Side-chain replacements in a minibinder against a four helix bundle protein

A tryptophan, sharing a helix face with a row of glycines, marks the binding site on the target, a four helix bundle protein from a Verrucomicrobiota bacterium.

Target sequence: MSYNVKKEKHDAIPERKEFRTFEDLDVYQVAREFRKKMYGVTRGLPDFEKYDLASQIRRAAVSLTNNIAEGHGRYHFADQVRFFLGSRGSLQELVDDLNICDDEKYLEAGKIGVLKGETWRVLGLINGYLRYLRDRRANAQAVVREGRVNSTEDDEAWVLLNEALSAAAPF

Starting minibinder, 81 residues: SAREDLREHFGLGDGDEEALDVLAYFAEDYFGLDMEATEGEDYDEAEALLNFMSREAILATAKAYDPEAYAAYMRLQRESQ

This is the structural model for those sequences.
């Protein structure tokens, strides 16, 4: 199973796997491997960056995967959306951290290019999960017949979700 | 189309169809893009990648993750000079 951004529209089964852990998600697995690579970047930075750029990279990389794990575990639509958008925001921070590495010449241009390619792959998987949430929400709304009211938080999250997906790439 | 945007991004001409095919296949395989897209979310996604990554960054990614595609592209470019 792939959260690849190619047009695989029949994802009717993913929500039947909600008894699996977040560790089974492709988005988590790919983000986790990227986190490991970013940790490796921090170990190669000059000592004066230990509490500066290296610390920022570690925090953003941890936040990237923590938000995926927590979002997967949440029951409410609004929470799920907000955590996955938080993960997307952490990824954007890491892109700028890579720009800093490039400007300061901490990494060669080839390695910067590869790491940026990996940020794009992670982004695509996050967006794929957000699209899954959008589709799941739309289907639930279509079958609600007793007028059960969505929370204000769910309505706000719906707007944020659609705005984020219309932009495709925050970078 | 996304394919034509890729051609412009790499500065390829009409005689470079094989090199463009190599790049398009890699973009579809690694980034999950639809390089035949002409509109909609699939096209926007391909355009966004090209705005985000330089040709050098895409090639570096290809060298790391699909070295055969990278080698084929580099050979074809040397031959077409």

Every structure, gain, loss and unchanged result here is computed, not measured. Each design makes one replacement in the current lead, the best binder so far, and is compared with it.

1. What does p.Phe31Arg do in the binder's second helix? It is predicted to weaken binding greatly. Phe31 lies against target Gly117 and Trp120, whereas the arginine variant cannot be placed reliably. A charged side chain probably suits this nonpolar patch poorly.

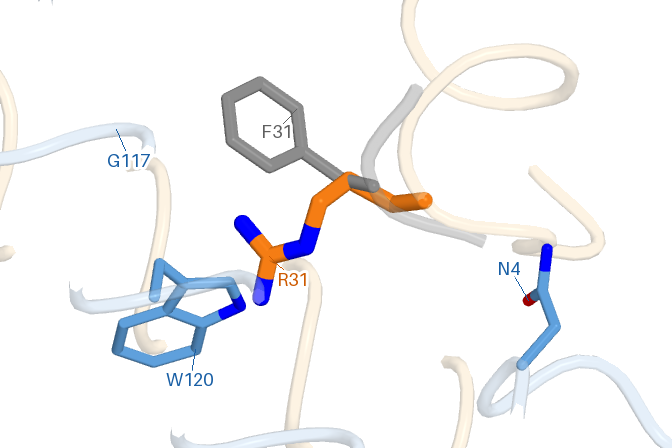
The p.Phe31Arg variant laid onto the earlier pose, with the old side chain gray, the new one orange, and target Asn4, Gly117 and Trp120 blue. The close-ups each come from a single predicted structure, whose polar contacts are dashed; the description keeps to bonds found in a majority of the models.

2. How does p.Leu49Asp fare in the third helix? The design ranks far worse. Leucine rests on target Trp120, and with aspartate no dependable complex emerges. Burying a carboxylate against the tryptophan ring is likely to be costly.

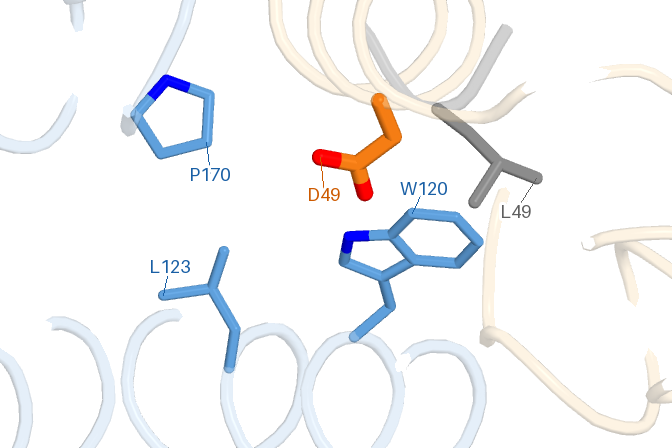
The p.Leu49Asp replacement with target Trp120, Leu123 and Pro170.

3. What about p.Leu49Val at the same position? It too is predicted to bind far worse. Valine still meets target Trp120, so nonpolar character alone seems insufficient. Its shorter side chain may cover the ring less well, and it favors a helix less than leucine does.

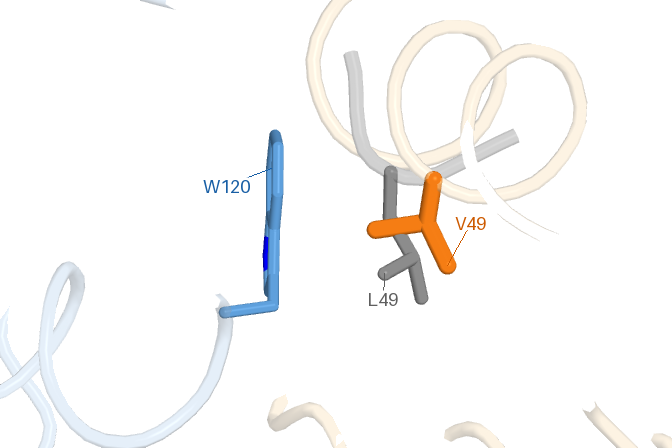
The p.Leu49Val replacement beside target Trp120.

4. What follows from p.Thr61Met in the fourth helix? It is predicted to impair binding. Threonine hydrogen-bonds to the backbone of target Gly113, while methionine instead lies against target Val114 and Gly117. The added packing apparently does not repay the lost bond.

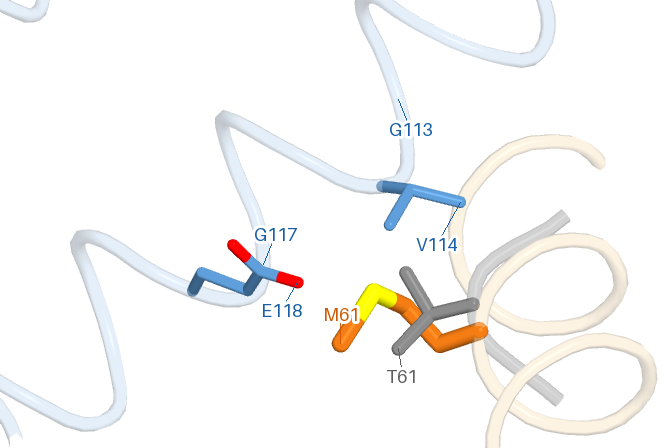
The p.Thr61Met replacement with target Gly113, Val114, Gly117 and Glu118.

5. How does the binder respond to p.Phe52Leu in its third helix? By the model, it is far less likely to bind. Phe52 nestles among target Val95, Lys116, Trp120 and Phe171, but the leucine variant finds no convincing placement. Leucine presumably cannot fill this pocket as a flat aromatic ring does.

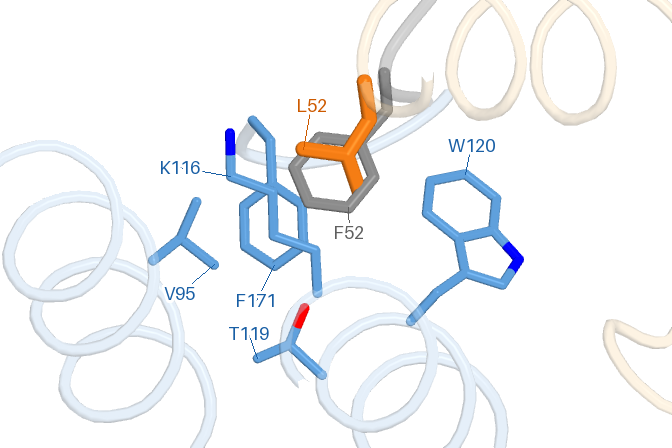
The p.Phe52Leu replacement among target Val95, Lys116, Trp120 and Phe171.

6. Where does p.Ala57Tyr, in the fourth helix, leave the design? It ranks far worse. Alanine sits against target Gly113, and with tyrosine the binder's position becomes uncertain. Glycine lets helices approach closely, which probably leaves no room for a bulky ring.

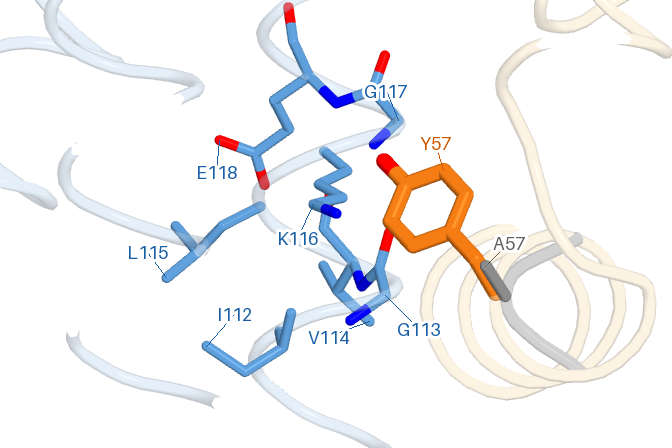
The p.Ala57Tyr variant laid onto the earlier pose, with target residues Ile112 through Glu118.

7. What is the effect of p.Asp29Ser in the second helix? Predicted binding is about the same, and the starting design remains the current lead. Aspartate has no lasting target contact and serine only grazes target Ser2, suggesting that this position contributes little.

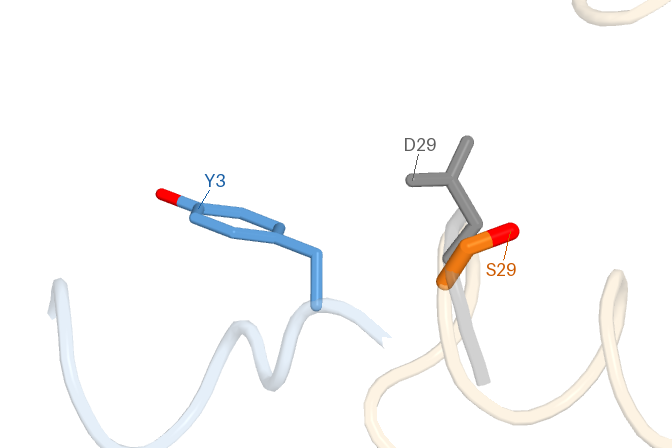
The p.Asp29Ser replacement with target Tyr3.

8. How does p.Phe52Trp compare with the current lead? It is predicted to bind worse. Tryptophan keeps the contacts with target Val95, Trp120 and Phe171 but loses Lys116, while binder Tyr65 gains packing on target Val114. The pocket seems to accept the larger ring only imperfectly.

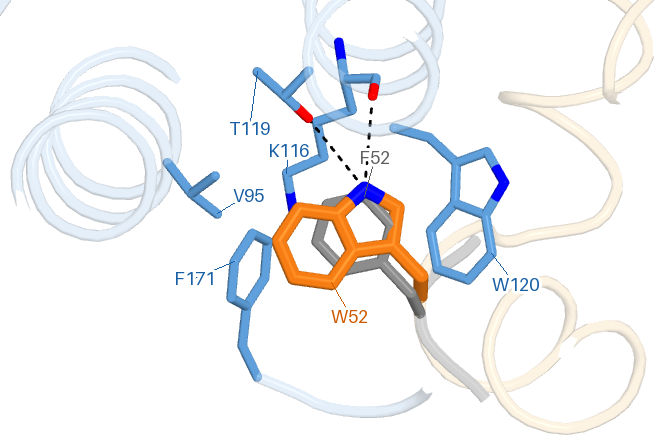
The p.Phe52Trp replacement among target Val95, Lys116, Trp120 and Phe171.

9. What happens with p.Asp44Ala in the third helix? It is predicted to improve binding, and this design becomes the current lead. Aspartate has no steady partner, whereas alanine brushes target Ser166 and Ala168. The binder shifts, bringing its Glu41 against target Leu165. Removing an unpaired charge may ease the approach.

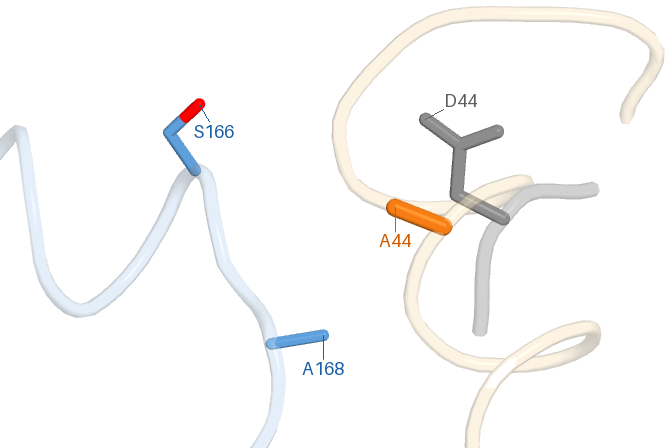
The p.Asp44Ala replacement near target Ser166 and Ala168.

10. What does p.Glu45Arg do one position along? It is predicted to impair binding severely. Glutamate forms a salt bridge with target Arg131, and arginine puts a like charge there instead. The binder moves, and its Glu41 loses both the salt bridge to target Arg134 and the packing on Leu165. Repulsion is the likely cause.

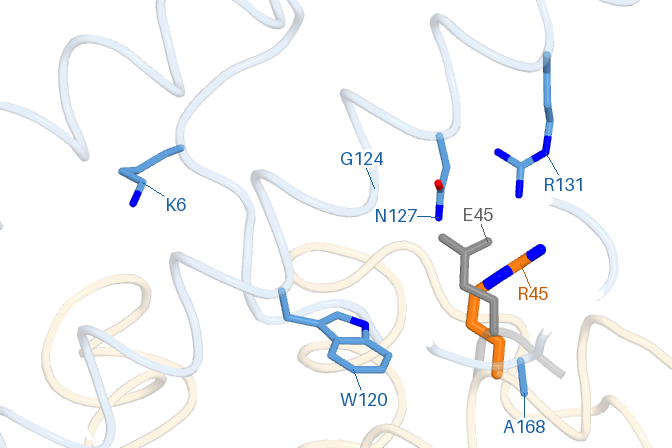
The p.Glu45Arg replacement with target residues including Trp120, Asn127 and Arg131.

11. How does p.Ala60Tyr fare in the fourth helix? This design is much less likely to bind, by the model. Alanine only skims target Gly110 and Val114, while tyrosine presses on target Ala109 and Gly110 and the pose changes. Binder Glu41 also leaves target Leu165. The extra bulk may push the binder out of its preferred fit.

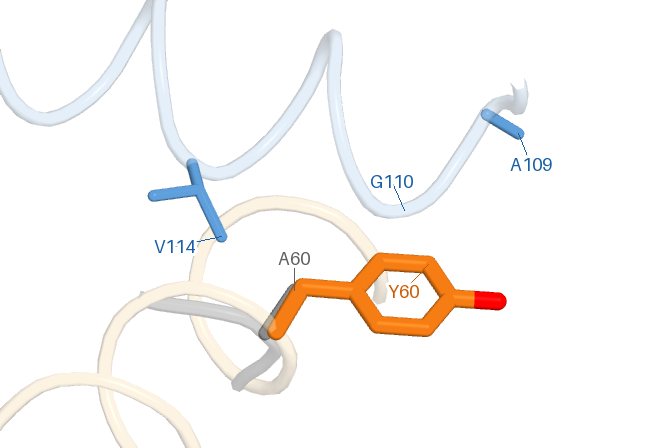
The p.Ala60Tyr replacement beside target Ala109, Gly110 and Val114.

12. What comes of p.Thr61Asn? It is predicted to strengthen binding and joins Ala44 in the current lead. Asparagine keeps threonine's hydrogen bond to the backbone of target Gly113. The binder resettles, with its Glu45, Ala60 and Tyr65 gaining packing on target Trp120, Gly110 and Val114, respectively. Its Glu41, Met53 and Ala57 lose packing on target Leu165, Lys116 and Gly113. Asparagine may allow the same bond from a more favorable pose.

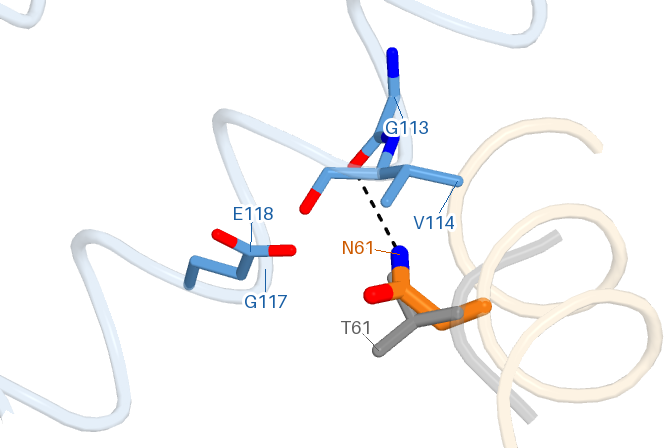
The p.Thr61Asn replacement with target Gly113, Val114, Gly117 and Glu118.

13. Where does p.Tyr30Phe, in the second helix, place the design? It ranks worse. Either ring lies against target Arg121, and binder Ala48 even gains contact with target Ala168. The contacts do not explain why losing the hydroxyl matters.

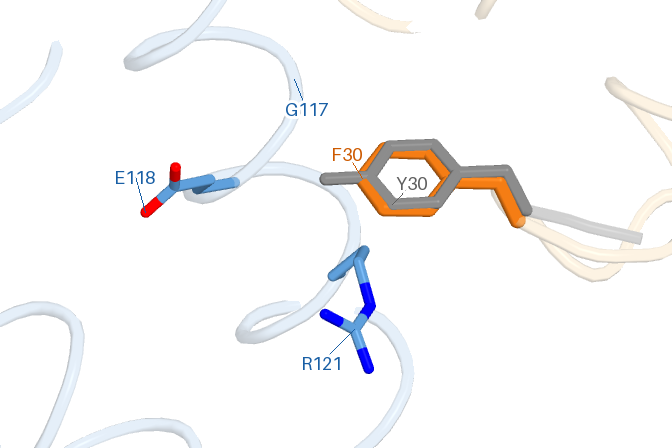
The p.Tyr30Phe replacement with target Gly117, Glu118 and Arg121.

14. What is the result of p.Phe31Lys? It is predicted to weaken binding sharply. The ring that covers target Gly117 and Trp120 is gone, and no reliable arrangement is found. Like arginine, lysine seems a poor substitute for a flat, uncharged surface.

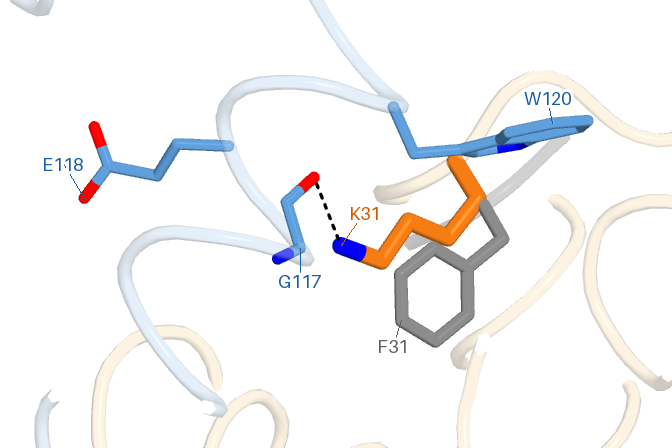
The p.Phe31Lys replacement near target Gly117, Glu118 and Trp120.

15. How does the binder respond to p.Leu49Phe? It is predicted to bind better, so the current lead now carries Phe49 as well. Phenylalanine, like leucine, rests on target Trp120, and its broader face may cover the ring better. Binder Asp42 and Glu45 gain salt bridges to target Lys9, and binder Met53 returns to target Lys116. Binder Ala48 and Ala64 lose their contacts with target Trp120 and Val114, respectively.

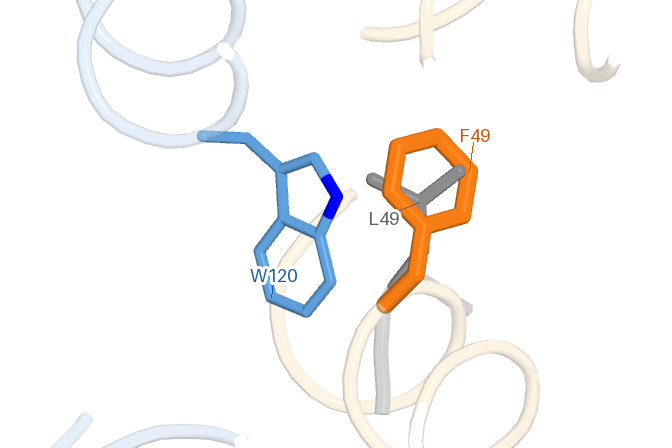
The p.Leu49Phe replacement beside target Trp120.

16. What does p.Tyr65His do in the fourth helix? The design ranks about the same and is not carried forward. Tyrosine hydrogen-bonds to target Lys37 and Glu118 and leans on Val114, while histidine keeps only the Glu118 bond. The salt bridges to target Lys9 also disappear, so the contacts alone do not explain the even result.

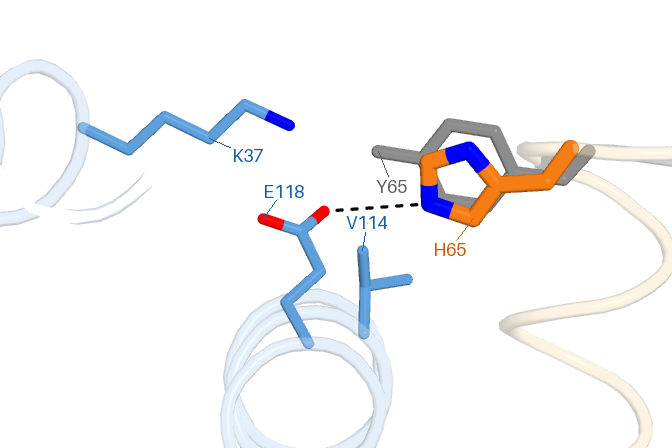
The p.Tyr65His replacement with target Lys37, Val114 and Glu118.

17. What follows from p.Glu28Asp in the second helix? Predicted binding is essentially unchanged, and the current lead stays. Glutamate just reaches target Lys6, while the shorter aspartate has no steady contact. Binder Tyr65 gains packing on target Glu118, and binder Asp42 loses its bridge to target Lys9. Position 28 appears peripheral.

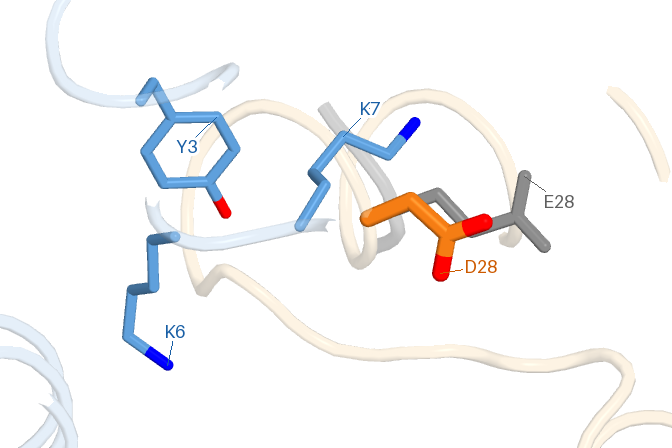
The p.Glu28Asp replacement near target Tyr3, Lys6 and Lys7.

18. How does p.Phe52Val fare? It is predicted to bind far worse. Valine retains target Trp120 but loses Val95, Lys116 and Phe171, probably leaving the pocket underfilled. The binder shifts and gives up its salt bridges to target Lys9. New contacts from binder Glu41, Glu45 and Met53 to target Leu165, Arg131 and Trp120, respectively, apparently do not compensate.

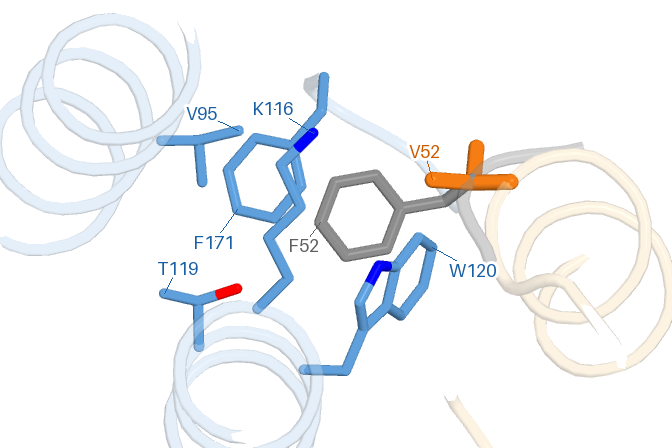
The p.Phe52Val replacement among target Val95, Lys116, Trp120 and Phe171.

The best design overall combines p.Asp44Ala, p.Thr61Asn and p.Leu49Phe. It ranks far better than the start, and its interface is predicted with confidence.

Final sequence: SAREDLREHFGLGDGDEEALDVLAYFAEDYFGLDMEATEGEDYAEAEAFLNFMSREAILANAKAYDPEAYAAYMRLQRESQ

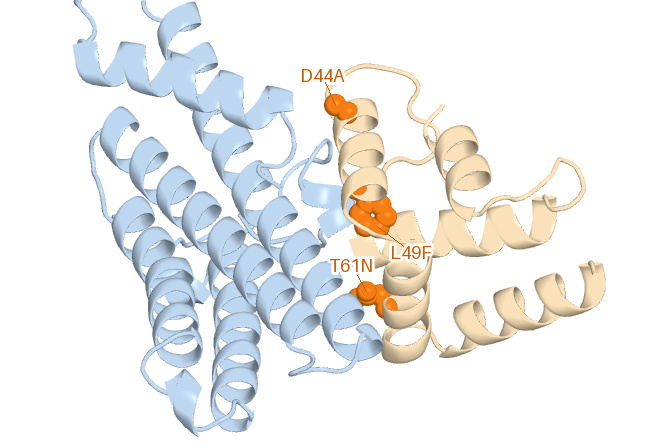
The whole final complex, with the target pale blue, the binder pale orange and the side chains that differ from the start as orange spheres.

The predictions favor a binder that surrounds target Trp120 with phenylalanines at positions 31, 49 and 52. Charge at 31 or 49 and smaller side chains at 49 or 52 are strongly disfavored, and even tryptophan falls short at 52.

Facing target Gly110 and Gly113, they favor alanine over a bulky ring at binder positions 57 and 60, and a hydrogen-bonding side chain at 61, with asparagine the best tried. Around this core, they prefer tyrosine to phenylalanine at binder position 30, alanine to aspartate at 44, and glutamate at 45, where a positive charge near target Arg131 is best avoided. Binder positions 28, 29 and 65 tolerate the replacements tried.